Designing a minibinder for epidermal fatty acid-binding protein

This site on epidermal fatty acid-binding protein, a carrier of fatty acids inside cells, poses a mixed chemical problem. Greasy, methionine-rich surfaces lie close to charged side chains and exposed backbone, so a binder must cover the former without leaving the latter short of polar partners.

Target sequence: SSVGVNMAMRKMGSMAKPDVHICKDGDTITVKTESTFKNSQFSFKLNEKFEENTLDGRKTQTLITLTDDNTLHQLQTWDDKESTITRKTMDGKLVVECIMNGVKCTRVYQKA

Starting binder, 85 residues with three helices: SAEEEEQERELKEAQAAVDEIDEEMNEAEAKAGGGEKADQLAKRRSLLNEGKRLLAQVEASKDLKRREKLLAQAFELLPILVFGQ

Every structure and every effect on binding here is a computational call, not a measurement. Each candidate is made from the baseline, the best design so far, and compared with it. Substitutions are always in the binder, and the target's residues are marked as such.

1. Problem: Is E20R+K43S+V82I likely to gain or lose affinity? Solution: It is likely to lose affinity. Glu20 in helix 1 hydrogen-bonds to the backbone of target Val3, Gly4 and Val5, where a helix begins and a negative charge should be welcome. Arg20 finds no steady partner. Ser43 in helix 2 trades packing on target Gly57 for a hydrogen bond to target Lys38, and Ile82 in helix 3 loses valine's packing on target Val5 and Met9.

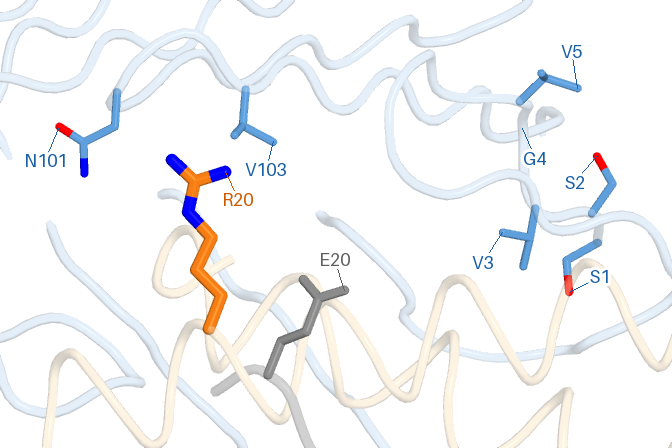
E20R is shown near target Ser2, Val3, Gly4 and Val5, with the old side chain gray, the new one orange and the target's residues blue. Dashes in these pictures mark polar contacts in a single prediction; some don't hold up in repeat predictions, and the text doesn't count them.

2. Problem: Does Q40A+K43Y+F75L leave affinity intact? Solution: No, predicted affinity drops sharply, and the complex cannot be modelled reliably. Gln40 and Lys43 in helix 2 normally rest on target Gly57, while Phe75 in helix 3 covers target Ala8, Met12 and Met15. Leucine may be too small for that greasy patch, though the substitutions cannot be separated.

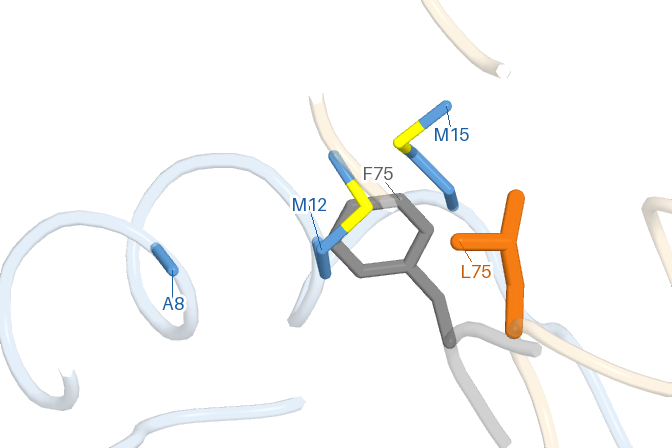
F75L is shown with target Ala8, Met12 and Met15.

3. Problem: Only improved binding is worth paying for; does A17G+K37L+L78R qualify? Solution: It does not; predicted binding falls steeply, with no dependable placement of the binder. The substitutions remove Ala17's methyl group from target Val5 and Lys37's salt bridge to target Asp79. They also put a charge in helix 3 where Leu78 grazes nonpolar target Ala8 and Met9.

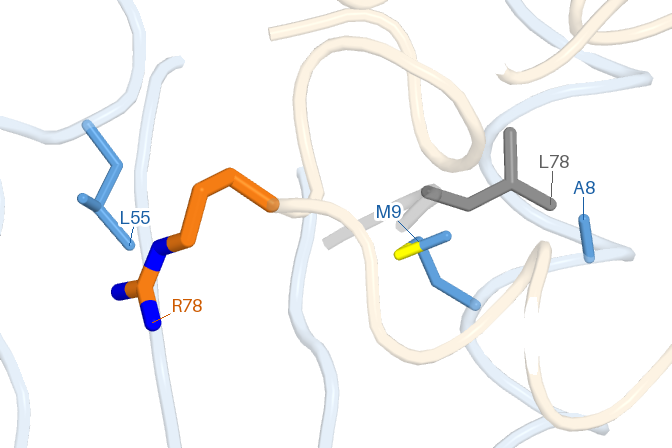
L78R is shown near target Ala8, Met9 and Leu55, with the candidate laid onto the baseline's pose.

4. Problem: Suppose E6K+L78T is introduced; what happens to binding? Solution: It probably weakens greatly, and the binding arrangement is uncertain. Glu6 in helix 1 forms a salt bridge with target Lys11, which a lysine would be expected to repel. Threonine is also less greasy than Leu78 and less suited to a helix.

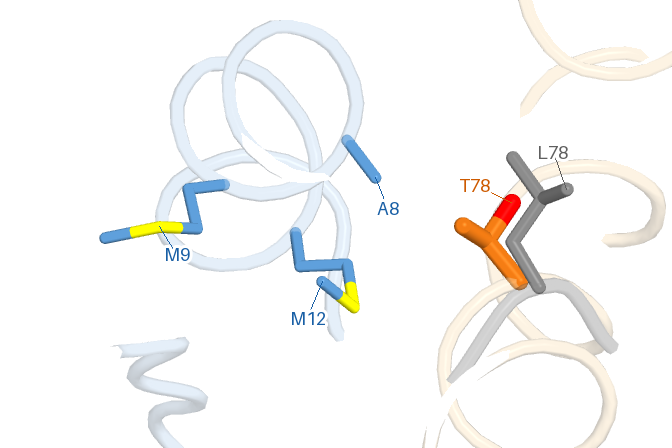
L78T is shown with target Ala8, Met9 and Met12.

5. Problem: Should E13D+L71E+F83L gain or lose affinity? Solution: A large loss is predicted, with no trustworthy complex to inspect. In the baseline, Phe83 at the end of helix 3 nestles among target Met9, Cys98, Met100, Val103 and Cys105, a pocket leucine may underfill. Meanwhile, E13D shortens a side chain lying against target Lys11, and L71E puts a charge near target Met15.

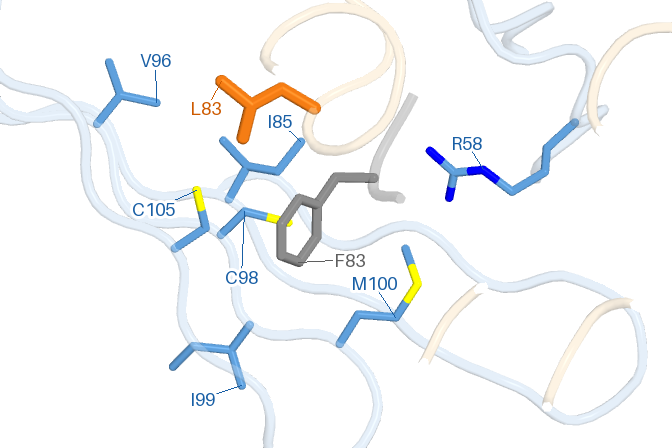
F83L is shown with target Cys98, Ile99, Met100 and Cys105.

6. Problem: Is affinity preserved with E13I+F75Y? Solution: Predicted affinity actually increases, and this candidate becomes the baseline. In helix 1, Glu13 lies against target Lys11, whereas Ile13 packs on target Met7 and Ala8. Tyr75 keeps phenylalanine's contacts with target Ala8, Met12 and Met15 and adds target Lys11. Together they plausibly cover the target helix better, though neither is tested alone.

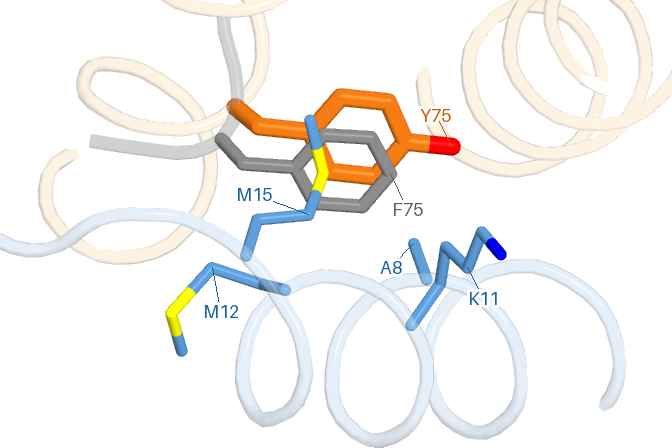
F75Y is shown with target Ala8, Lys11, Met12 and Met15.

7. Problem: If the budget covers only better binders, does E20Y+K43L+L47M qualify? Solution: No; computed binding goes far down, and no reliable pose emerges. Tyrosine lacks the carboxylate with which Glu20 engages the backbone of target Gly4 and Val5. The other substitutions alter helix 2 where it meets target Asp56 and Gly57, and may also contribute.

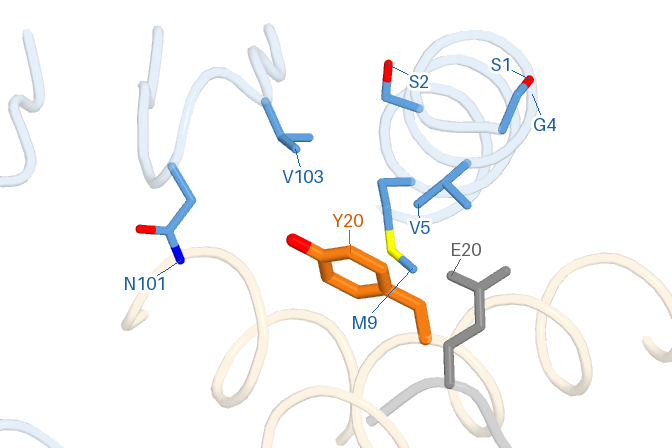
E20Y is shown with target Ser2, Gly4 and Val5.

8. Problem: What would E50L+F83W do to binding? Solution: It would probably weaken it greatly. Leu50 in helix 2 rests on target Phe37, just as glutamate does. Trp83 keeps most of phenylalanine's neighbors, loses target Ile99 and adds a hydrogen bond to the backbone of target Val103. These contacts do not explain so large a loss, although the bigger ring may fit poorly.

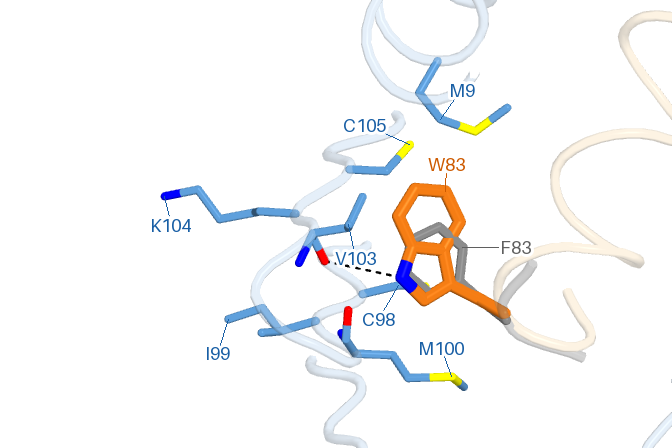
F83W is shown with target Met9, Cys98, Met100, Val103 and Cys105.

9. Problem: Assess whether A17I+Q73Y is likely to gain or lose affinity. Solution: It is likely to lose a great deal. Position 17 in helix 1 shifts from target Val5 to Ala8, and nearby Glu20 loses hold of target Ser2 and Gly4, suggesting that isoleucine crowds this spot. Tyr73 in helix 3 packs on target Thr36 and Phe37, which glutamine only brushes.

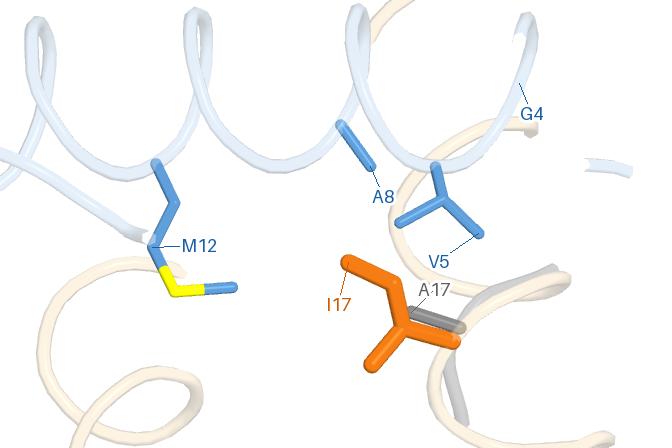
A17I is shown with target Gly4, Val5 and Ala8.

10. Problem: Does V18M+N26R+P79H leave affinity intact? Solution: Affinity is in fact predicted to rise, and all three substitutions join the baseline. Positions 18 and 26 in helix 1 have no steady target contact before or after. Pro79 packs on target Met9, Met12 and Arg107, and His79 on target Met12 and Cys105. Helix 2 gains packing on target Asp56 and Arg58, although Glu36 loses its salt bridge to target Lys59. Removing proline may steady helix 3, but its share is not isolated.

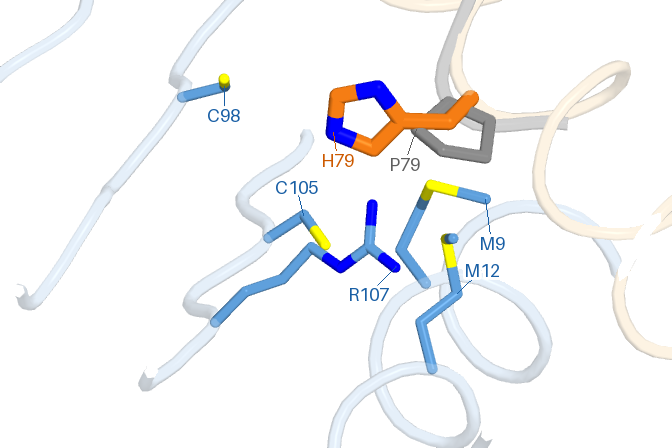
P79H is shown with target Met9, Met12, Cys105 and Arg107.

11. Problem: Only gains count; does E36D+Q73E+Y75K qualify? Solution: It does not; modelled binding falls sharply. Lys75 still touches target Met12 and Met15 but loses target Ala8 and Lys11, perhaps because a charged chain replaces a broad ring poorly. Asp36 in helix 2 scarcely reaches target Lys59, on which glutamate packs, and Glu73 gives up glutamine's contact with target Phe37.

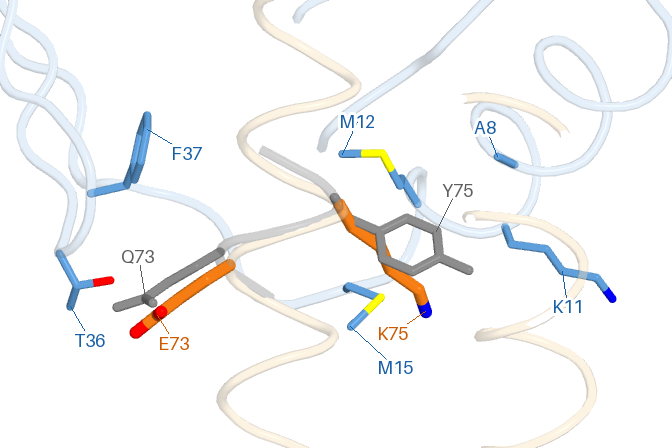
Y75K and Q73E are shown with target Lys11, Met12, Met15 and Phe37.

12. Problem: Suppose I13A+E20K is introduced; how does binding respond? Solution: It probably becomes much weaker. Ala13 touches target Ala8 and Lys11 but loses isoleucine's contact with target Met7. Lys20 merely rests on target Ser1, without glutamate's backbone hydrogen bonds. Helix 1 thus appears to loosen at both a greasy and a polar contact.

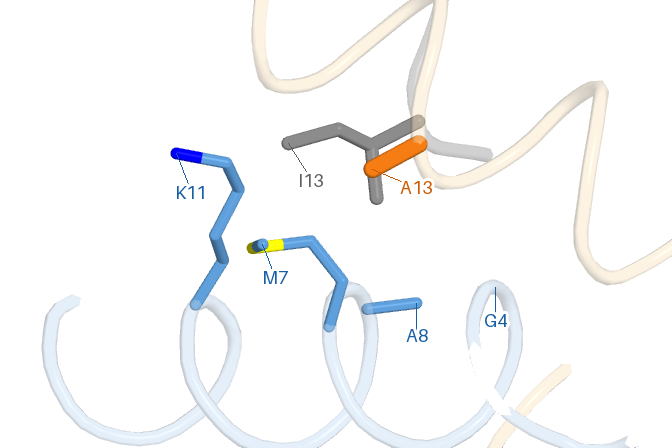
I13A is shown with target Met7, Ala8 and Lys11.

13. Problem: Is E10V+I80W more likely to gain or lose affinity? Solution: It is likely to lose affinity. Val10 in helix 1 stays on target Lys11 and adds target Met15. Trp80 in helix 3 keeps target Leu55 but exchanges target Asp56 for Phe37 and Lys38, while Lys43 also leaves target Asp56. The bulky ring may disturb the fit along this loop.

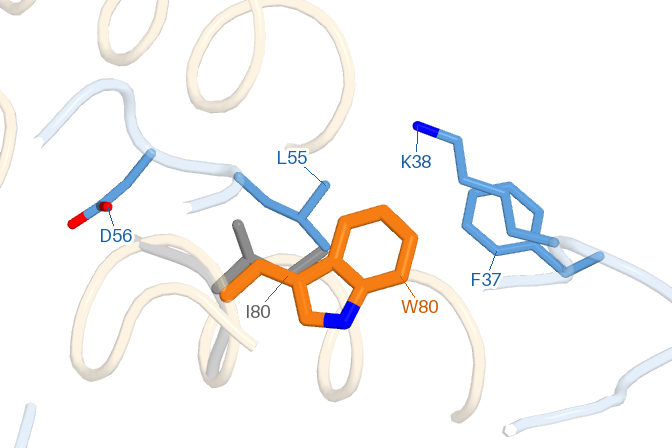
I80W is shown with target Phe37, Lys38, Leu55 and Asp56.

14. Problem: Does affinity stay intact with E10D+E36Y? Solution: Yes, predicted affinity is about the same, and the baseline stays. Asp10 keeps the contact with target Lys11 and adds a salt bridge, while Tyr36 loses glutamate's packing on target Lys59. The changes may offset each other, or both may matter little.

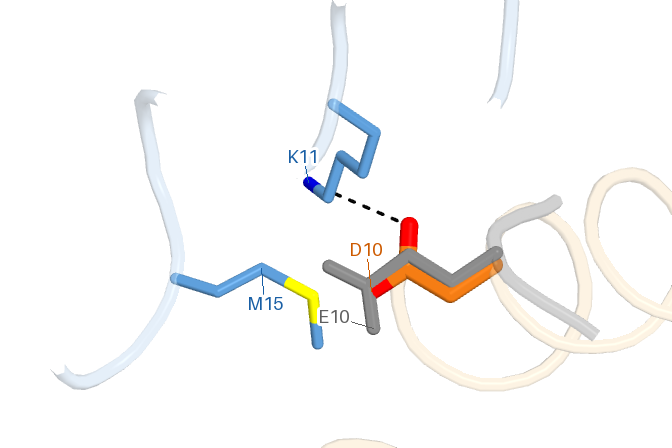
E10D is shown with target Lys11 and Met15.

15. Problem: Does K43Y+R44I+L78W earn a place in a budget reserved for improvements? Solution: No; binding is predicted to drop steeply. Tyr43 removes a positive charge near target Lys38 and hydrogen-bonds to the backbone of target Leu55. Ile44, like arginine, only skims target Asp56. Trp78 presses on target Asn6 and Met9, while Ile13 loses target Met7 and Ala17 loses target Val5, suggesting that the large ring displaces helix 1.

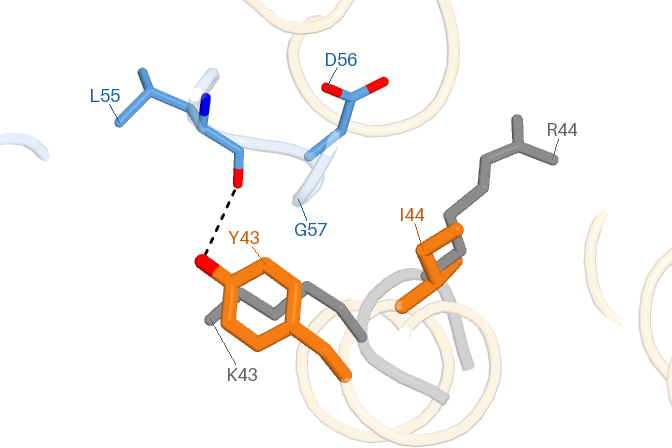
K43Y and R44I are shown with target Leu55, Asp56 and Gly57.

16. Problem: What happens to binding if E20R+L47Q is introduced? Solution: It probably weakens. Arg20 hydrogen-bonds to the backbone of target Ser1 instead of target Gly4 and Val5, and Ile21 slips off target Val5. Gln47 in helix 2 swaps packing on target Asp56 for a hydrogen bond to the backbone of target Leu55. Again, arginine seems a poor substitute for the carboxylate.

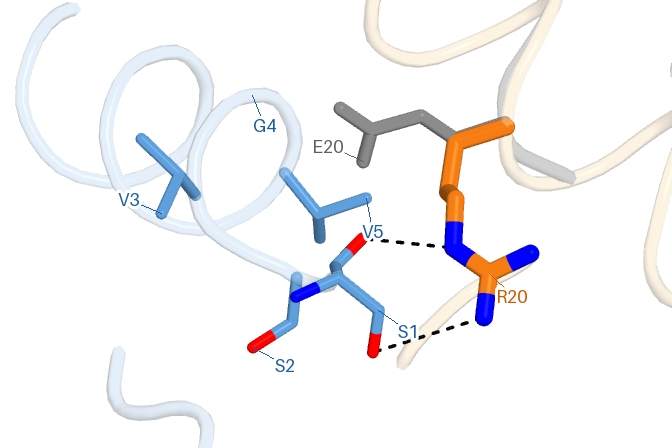
E20R is shown with target Ser1, Gly4 and Val5.

17. Problem: Is a gain or a loss of affinity likely for F83H+G84K+Q85V? Solution: A large loss is likely. His83, more polar than phenylalanine, remains in the greasy pocket but loses target Met100. In the binder's tail, Lys84 forfeits glycine's backbone hydrogen bond to target Leu55 and forms a salt bridge with target Asp56, but sits near positively charged target Arg58. Val85, like glutamine, touches target Ile85.

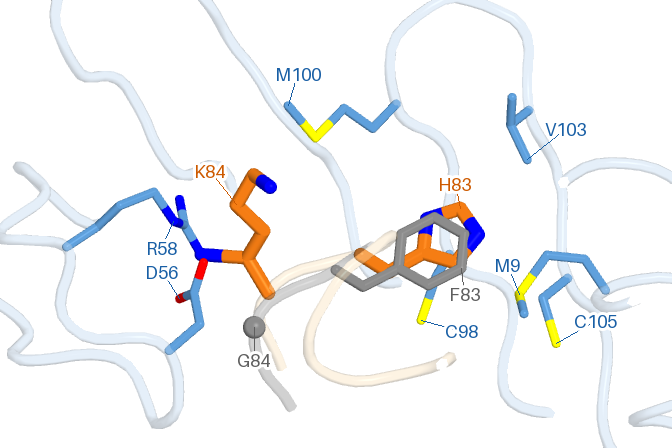
F83H and G84K are shown with target Asp56, Arg58, Cys98 and Met100.

18. Problem: Does E10R+I13L+V82Y leave affinity intact? Solution: No, predicted affinity drops. Arg10 adds a hydrogen bond to target Ser14 but brings positive charge beside target Lys11. Leu13 keeps isoleucine's contacts. Tyr82 retains target Val5 and Val103 and adds target Met9 and a hydrogen bond to the backbone of target Met100, while Ile80 loses target Asp56 and Phe83 loses target Lys104. The contacts point to no single cause.

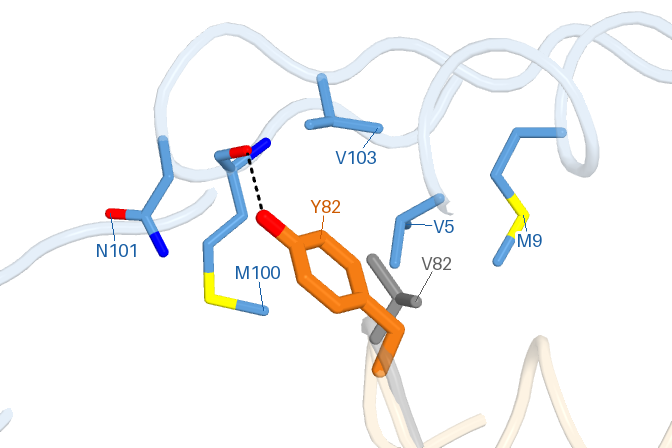
V82Y is shown with target Val5, Met9, Met100 and Val103.

The best design is candidate 10, which carries E13I+V18M+N26R+F75Y+P79H. It is predicted to bind far better than the starting binder, and its interface is modelled with confidence.

Final sequence: SAEEEEQERELKIAQAAMDEIDEEMREAEAKAGGGEKADQLAKRRSLLNEGKRLLAQVEASKDLKRREKLLAQAYELLHILVFGQ

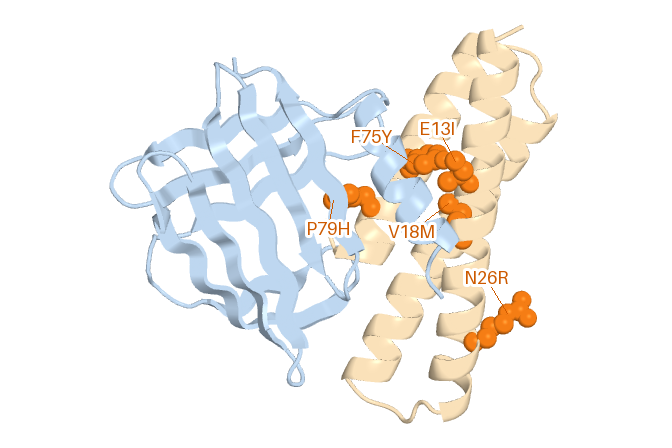
The final complex is shown with the target pale blue, the binder pale orange and the side chains that differ from the start as orange spheres.

What does this target want? Because substitutions come in groups, preferences at single positions are inferences. The predictions favor nonpolar cover for the target helix running from Val5 to Met15: isoleucine at binder position 13, a small alanine at 17 and an aromatic ring at 75. They favor phenylalanine at 83, in the pocket around target Cys98, Met100 and Cys105, supported by Leu78, His79, Ile80, Val82 and Gly84. Among polar contacts, they favor glutamate at 20 for the backbone of target Gly4 and Val5, and acidic side chains at 6 and 10 beside target Lys11.

The predictions argue against positive charge at those acidic positions, added bulk at 17, 78, 80 or 82, and loss of the ring at 75. Every candidate that replaces Glu20, Leu78 or Phe83 is predicted to bind less well, even when it makes new contacts.